# Reading substitutions in a minibinder against a BetI-type repressor domain

The target is an actinomycete protein containing a BetI-type transcriptional repressor C-terminal domain.

Target sequence: MRFAMQSMLDRVAARLYRRVEELPAMGALPRPRRRQWAADLLSELLPLDDARRGEVIVWLEFTTAARINPVLDDLAQKSAAGTRSLARQLLRGTLRSGLDLNAETERLVALVDGLSINAVLRPELLNADDCVAALHAHLAELESDLDEK

Starting minibinder, 66 residues: SEEEDEAKKAQIERLLAKLEKLSKAHGLGGNDKVIEAISYFEMADPDLLDDVIAHLKERIEYLENN

This is the structural model for those sequences.
């Protein structure tokens, strides 16, 4: 169980790293493009294909087991902190005025976790396109009020 | 100003070097490399320099206390 979780976390990190490396070749992005880029990165955490679905299942099983098994708790805590660090980094500098970065970090993590759980456990109610649409809608609400209405 | 921006970039490089050392000492790998890569990408935007500094300091503090 611990090995499978660590292997999954390594694969996810490798995909995130490759996505970020692609961007330096394109130069600095203006703020509206950052939402798309943030959504693309966070999509690596969602069960949008068979491989990512398997990774989310490992995460769910491990997180559940870690609740009652102290041997697993350190890795579960590091995984949770890593997800929050990524979410916080992606939100920092893009939140519109008046929003609390700490609260919005928890909201974004809760959204990603909730989409993942529902898409895995209730695929008949929430498919891959629904996950992507929900993520984009959420991030669009958080961005600067300079976005045109 | 350009001079202030260059000072911030130099501080970010020092913070990234410290993050790398702490990550190796804790046996951590992939997640901190993603943070590093994102920070290098964000450094290209002067409006984000303060945010990059704040994020790196927070991550370093987390690693020092855990």
């Amino acid at each position: 169980m611990r090995f499978a979780m660590q292997s999954m976390l390594d694969r996810v990190a490798a995909r995130l790293y490759r996505r970020v490396e692609e961007l330096p070749a394109m130069g600095a992005l203006p703020r509206p493009r950052r939402r798309q880029w943030a959504a693309d990165l966070l999509s690596e955490l969602l069960p949008l294909d068979d491989a990512r679905r398997g990774e989310v299942i490992v995460w769910l099983e491990f997180t559940t087991a870690a609740r009652i098994n102290p041997v697993l708790d350190d890795l579960a805590q590091k995984s949770a902190a890593g997800t929050r660090s990524l979410a916080r980094q992606l939100l920092r500098g893009t939140l519109r005025s008046g929003l609390d970065l700490n609260a919005e970090t928890e909201r974004l993590v809760a959204l990603v976790d909730g989409l993942s759980i529902n898409a895995v456990l209730r695929p008949e109610l929430l498919n891959a396109d629904d996950c992507v649409a929900a993520l984009h809608a959420h991030l669009a609400e958080l961005e600067s009020d300079l976005d045109e209405k | 100003s350009e001079e202030e921006d260059e000072a911030k970039k130099a501080q970010i490089e020092r913070l990234l070097a410290k993050l790398e050392k702490l990550s190796k000492a804790h046996g951590l790998g992939g997640n901190d490399k993603v943070i590093e890569a994102i920070s290098y990408f964000e450094m290209a935007d002067p409006d984000l320099l303060d945010d990059v500094i704040a994020h790196l300091k927070e991550r370093i503090e987390y690693l020092e206390n855990n």

The site is largely helical. Target residues Y17, V20 and W37 offer hydrophobic surface beside the polar S85 and Q89 and the positively charged R34, R88 and R92. The binder faces them with its second and third helices.

All structures and binding effects described here are computed, not measured. Each variant is compared with the reference, the best design so far, and substitutions always refer to the binder.

## 1. E42M

Binder E42, in helix 2, only grazes target Q89. What happens when methionine replaces it?

The variant is predicted to bind much more weakly, and the starting design remains the reference. No reliable pose emerges, and the faint original contact does not explain so large a loss.

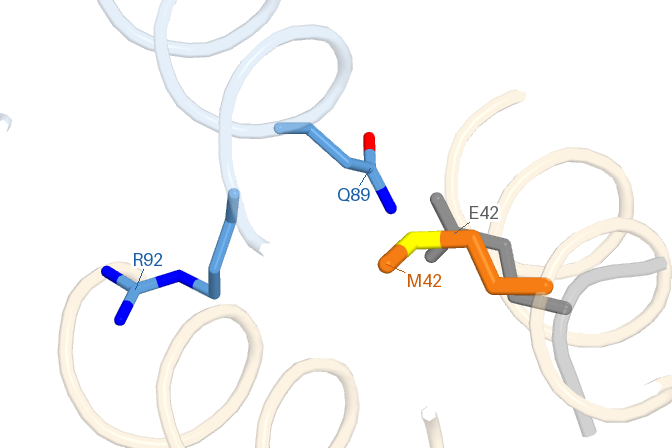
E42M, overlaid on the reference pose near target Q89 and R92, with the old side chain gray, the new one orange and target residues blue. Here and below, any dashes link polar atoms that lie close in one sampled model; the text counts only contacts that most of the models share.

## 2. N31E

Binder N31, in helix 2, lightly touches target A13 and G82. What does a longer, acidic side chain do here?

Predicted binding is tighter, so N31E enters the reference. Glutamate brushes the same residues and also target L9, K78 and S79. Attraction to K78 may help, although no salt bridge appears.

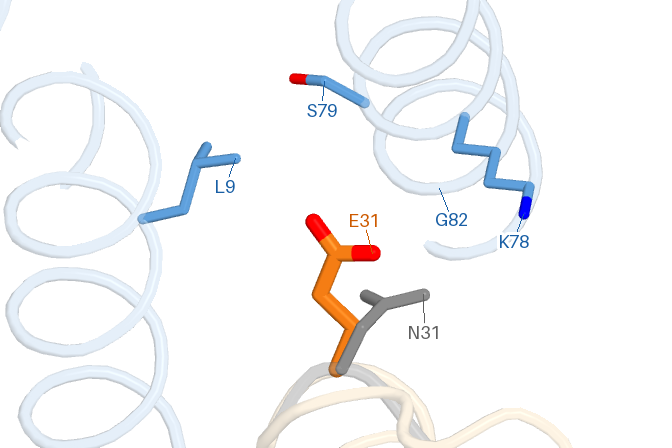
N31E with target L9, K78, S79 and G82.

## 3. G30A

Binder G30, in helix 2, makes glancing contact with target A13. How does adding a methyl group affect binding?

This variant is predicted to bind more weakly and is set aside. Alanine just reaches target D10 and A13, with no firm packing. The position may need glycine's small size or backbone freedom.

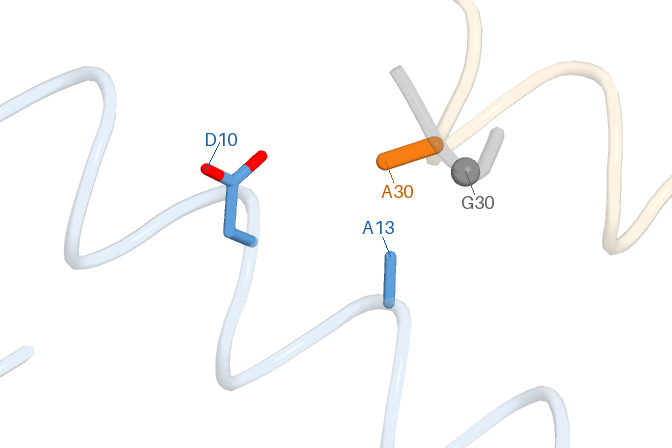
G30A with target D10 and A13.

## 4. S39P/E58K

Binder S39, in helix 2, hydrogen-bonds to target Q89, while binder E58, in helix 3, forms salt bridges with target R88 and R92. What follows from changing both?

Much weaker binding is predicted, with no dependable pose, and neither substitution is kept. Proline can distort a helix, and lysine would face like charges. Either or both could be responsible.

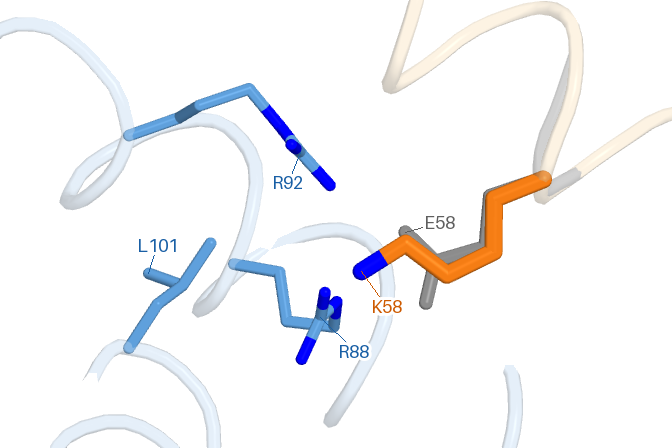
E58K, overlaid on the reference pose, with target R88, R92 and L101.

## 5. E42M

In the reference carrying N31E, binder E42 forms a salt bridge with target R34. How does methionine fare in this setting?

It is predicted to bind much more weakly, leaving the reference unchanged. M42 only skims target Q89 and G93, so it appears to surrender a charge pair without gaining useful packing.

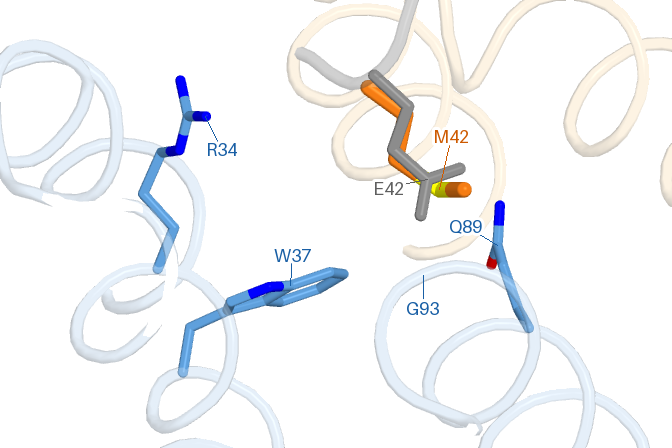
E42M with target R34, W37, Q89 and G93.

## 6. S39R

Binder S39 hydrogen-bonds to target Q89. What is the effect of a long, positive side chain there?

The variant is predicted to bind far more weakly and is dropped. It finds no convincing pose. Arginine may be too bulky beside Q89, or poorly suited to a target helix already carrying R88 and R92.

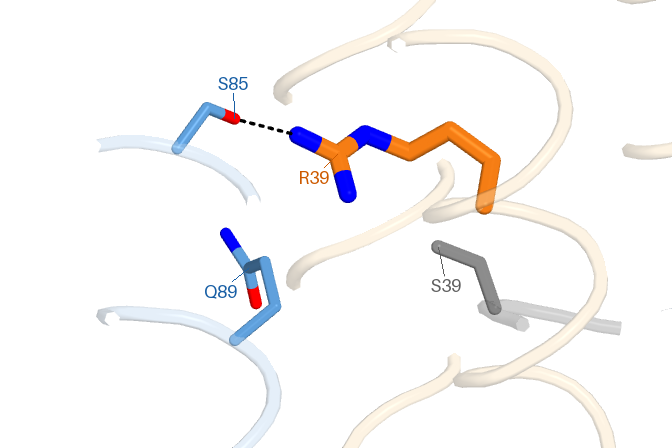
S39R with target S85 and Q89.

## 7. K33Q

Binder K33, in helix 2, lies against target Y17. How does neutral glutamine compare?

Predicted binding weakens, so lysine stays. Q33 still rests on Y17, and binder D47 gains a salt bridge with target R31, so the contacts do not explain the decline. Lysine's positive charge may suit the aromatic ring better.

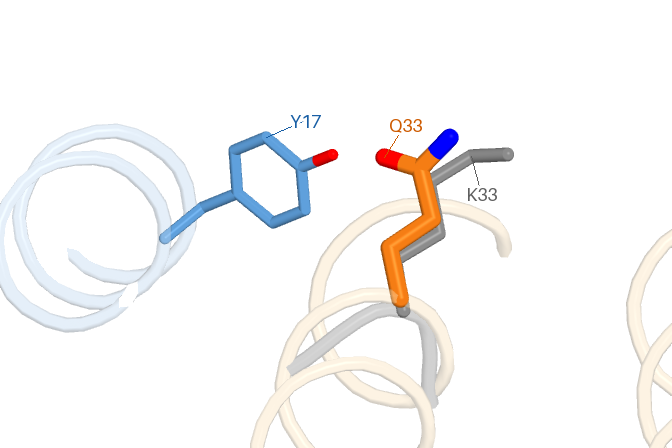
K33Q with target Y17.

## 8. F41K/A44S

In helix 2, binder F41 packs against target L23 and L29, while binder A44 has no lasting contact. What happens when both become polar?

The pair is predicted to bind much more tightly and joins the reference. K41 lies against target V20, E21 and W37, hydrogen-bonds to the backbone of E21 and L23, and makes a backbone-to-backbone hydrogen bond with M26. S44 hydrogen-bonds to the backbone of target M26 and G27.

Packing also grows elsewhere: binder E31 meets target G82, binder I38 meets target L41, and binder L48 meets target M26. Satisfying exposed backbone in and around the target's loop probably helps, but neither substitution can be credited alone.

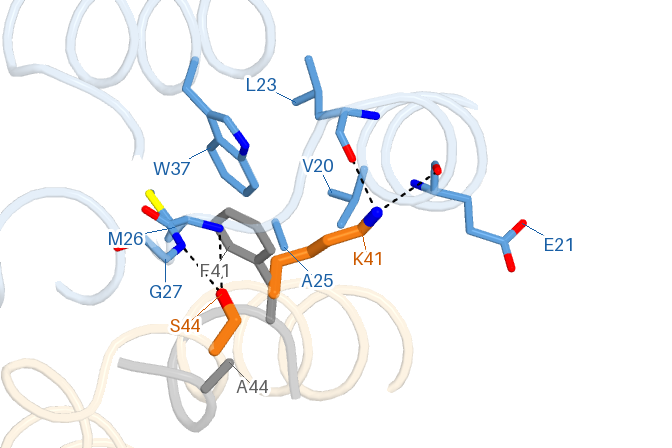
F41K/A44S with target V20, E21, L23, A25, M26, G27 and W37.

## 9. D32F

Binder D32, in helix 2, has no persistent contact with the target. Does an aromatic ring here matter?

The variant is predicted to bind more tightly and becomes the reference. F32 makes no persistent contact either. Binder R59 now packs against target S85, while binder E31 loses its packing on target G82. The benefit is presumably indirect, and the contacts leave its cause unclear.

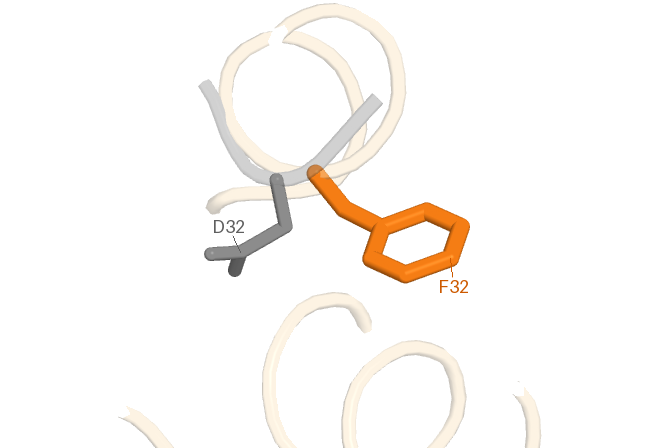
D32F, with no target residue near enough to draw.

## 10. I35T

Binder I35, in helix 2, has a backbone hydrogen bond to target Q89. What does a smaller, polar side chain change?

Binding is predicted to be much weaker, and isoleucine is retained. The pose shifts, T35 rests on target Y17, and binder H55 stops packing against target S85. Isoleucine's hydrophobic bulk may position the helix for its backbone bond.

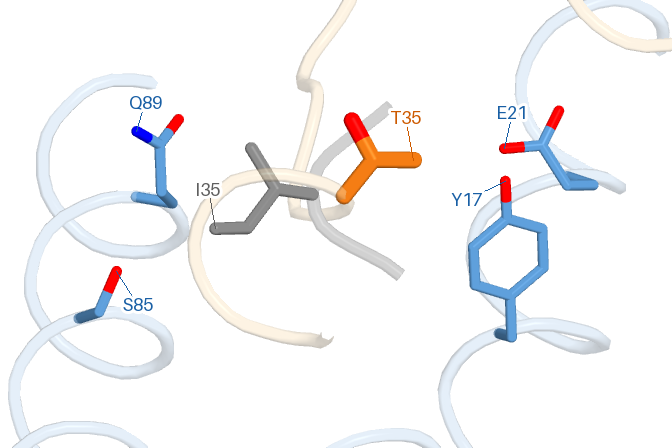
I35T with target Y17, E21, S85 and Q89.

## 11. E42M

With F41K/A44S and D32F in place, binder E42 packs against target M26. What does methionine do now?

This time the variant is predicted to bind more tightly, and E42M is carried forward. M42 packs against target M26, Q89 and R92. Target R92 also gains a salt bridge with binder D51 and packing with binder H55, while losing binder A54.

The intervening substitutions seem to have created a setting where methionine can pack well without costing a salt bridge.

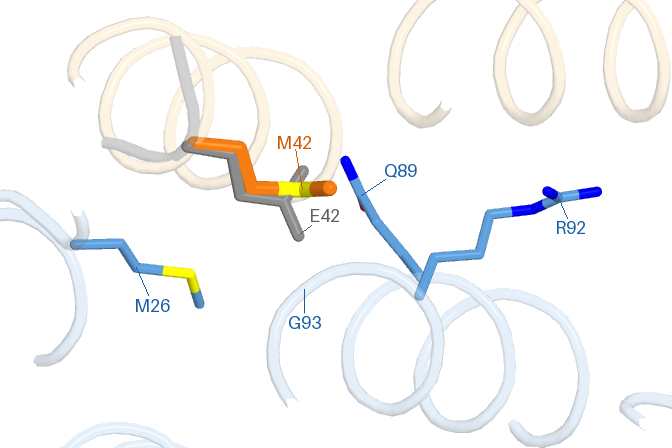
E42M with target M26, Q89, R92 and G93.

## 12. E31D

Binder E31 sits at the edge of target A13, G82 and S85. What if it is shortened with its charge intact?

Predicted binding is about the same, and the reference keeps glutamate. D31 brushes only A13. Since glutamate improves on asparagine earlier, charge may matter more than reach here.

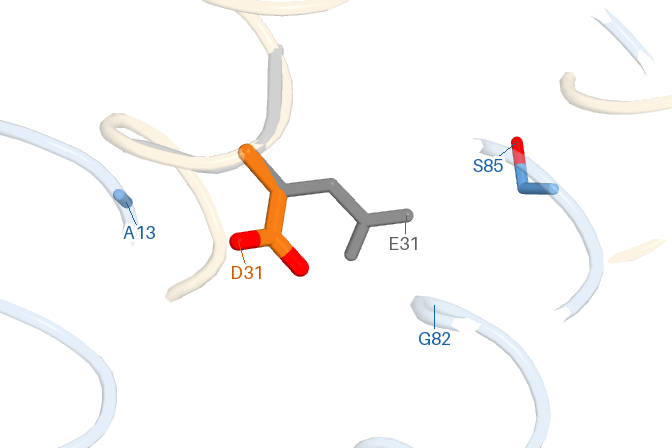
E31D with target A13, G82 and S85.

## 13. S39G

Binder S39 still hydrogen-bonds to target Q89. What comes of removing its side chain?

The variant is predicted to bind about as tightly, so the reference stands. G39 barely reaches Q89, and binder M42 loses its packing there. The hydrogen bond seems dispensable, which suggests that arginine's earlier penalty comes from size or charge.

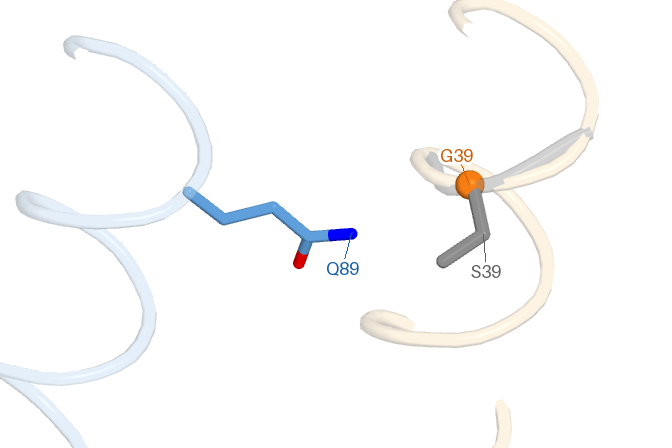
S39G with target Q89.

## 14. V34Y/K41Q

Binder V34, in helix 2, packs against target A13, L16 and Y17. Binder K41 contacts target V20 and W37 and the backbone of L23 and M26. How do tyrosine and glutamine perform together?

Little change in binding is predicted, and neither is adopted. Y34 adds target L86 to valine's contacts. Q41 packs against target V20, A25 and W37 and hydrogen-bonds to the backbone of V20, L23, A25, M26 and G27, while binder D45 gains packing on G27.

However, binder S44 and H55 lose hydrogen bonds to target M26 and S85, respectively, and binder M42 leaves target Q89. Gains and losses may cancel.

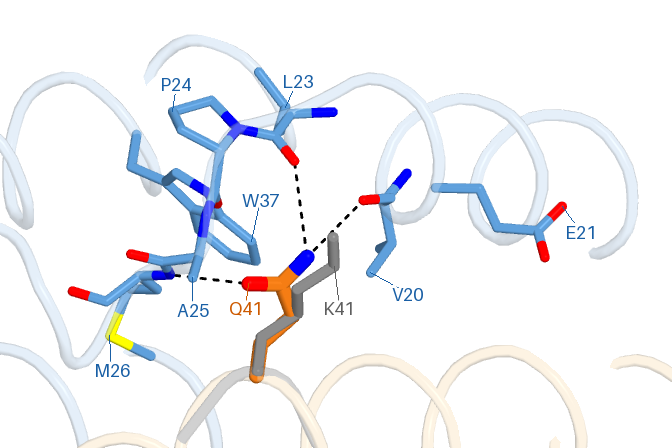
K41Q with target V20, E21, L23, P24, A25, M26 and W37.

## 15. A37S

Binder A37, in helix 2, nestles against target Y17 and V20. What does adding a hydroxyl do?

Predicted binding holds roughly steady, and alanine remains. S37 keeps the same contacts, apparently fitting without finding a hydrogen-bond partner on the target.

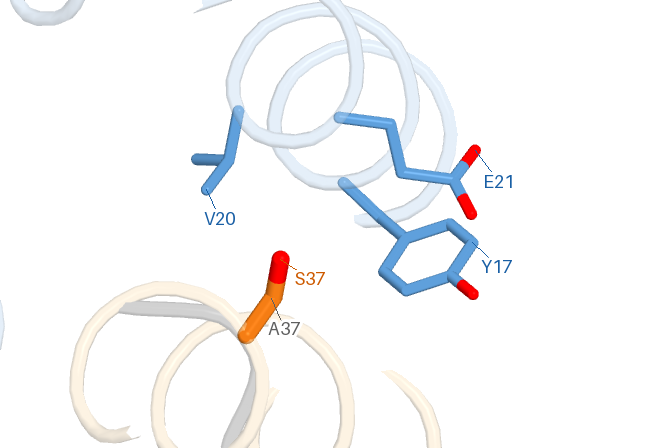
A37S with target Y17, V20 and E21.

## 16. Y40K

Binder Y40, in helix 2, makes no regular contact with the target. How does lysine compare?

The two are predicted to bind about equally, so tyrosine stays. K40 also remains clear of the target, which probably explains the tolerance.

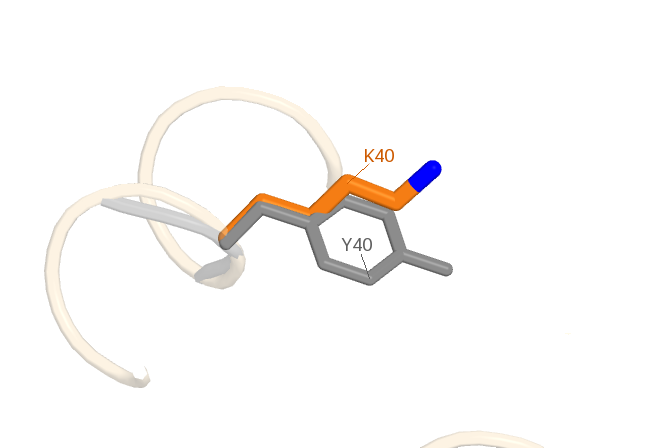
Y40K, with no target residue close enough to show.

## 17. A37E

Binder A37 rests on target Y17 and V20. What happens with a larger, charged residue?

Binding is predicted to be essentially unchanged, and the substitution is not kept. E37 adds packing against target E21, while binder K41 gains backbone hydrogen bonds to target V20 and E21 and packing on A25. Placing a negative charge near E21 may offset these additions.

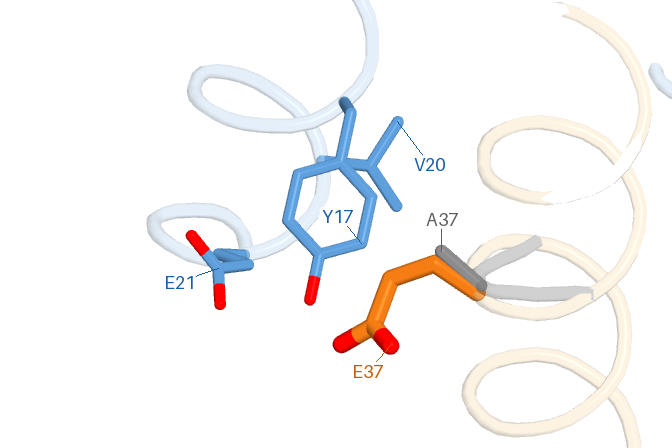
A37E with target Y17, V20 and E21.

## What this target wants from a binder

The best design is variant 11, carrying N31E, D32F, F41K, E42M and A44S. It has a confidently modelled interface and is predicted to bind much more tightly than the starting design.

Final sequence: SEEEDEAKKAQIERLLAKLEKLSKAHGLGGEFKVIEAISYKMMSDPDLLDDVIAHLKERIEYLENN

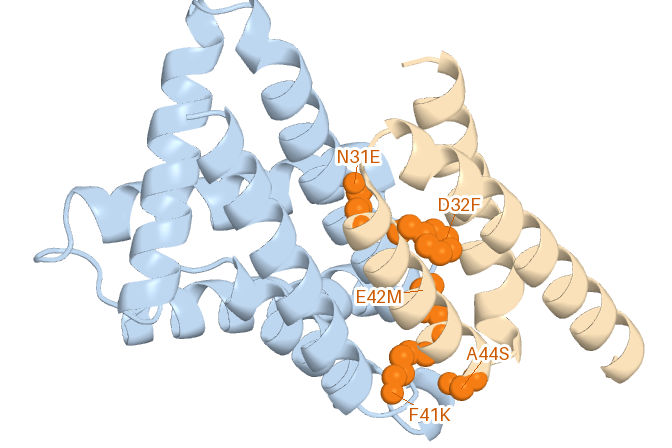
The final complex, with the target pale blue, the binder pale orange and side chains that differ from the start as orange spheres.

The predictions favor a hydrophobic center on helix 2. Binder V34 covers target A13, L16 and Y17, and binder I38 meets target V20, W37, L41, Q89 and L90. Isoleucine is preferred to threonine at binder position 35. Beside this center, hydrogen-bond donors at binder positions 41 and 44 suit the target backbone from L23 to G27. Methionine at binder position 42 is favored only in the later setting, where it packs against target M26, Q89 and R92.

Acidic binder residues complement the target's arginines: D45 pairs with R34, D51 with R92, and E58 with R88 and R92. Binder H55 and R59 engage target S85. These contacts appear in the model, though none of these positions is varied alone.

Elsewhere on the binder, the predictions favor glycine at 30, an acid at 31, lysine at 33, a small residue at 39 and, for unclear reasons, phenylalanine at 32. Positions 37 and 40 tolerate the substitutions tried. The results argue against arginine at 39, the S39P/E58K pair, and giving up a salt bridge at 42 without gaining packing in return.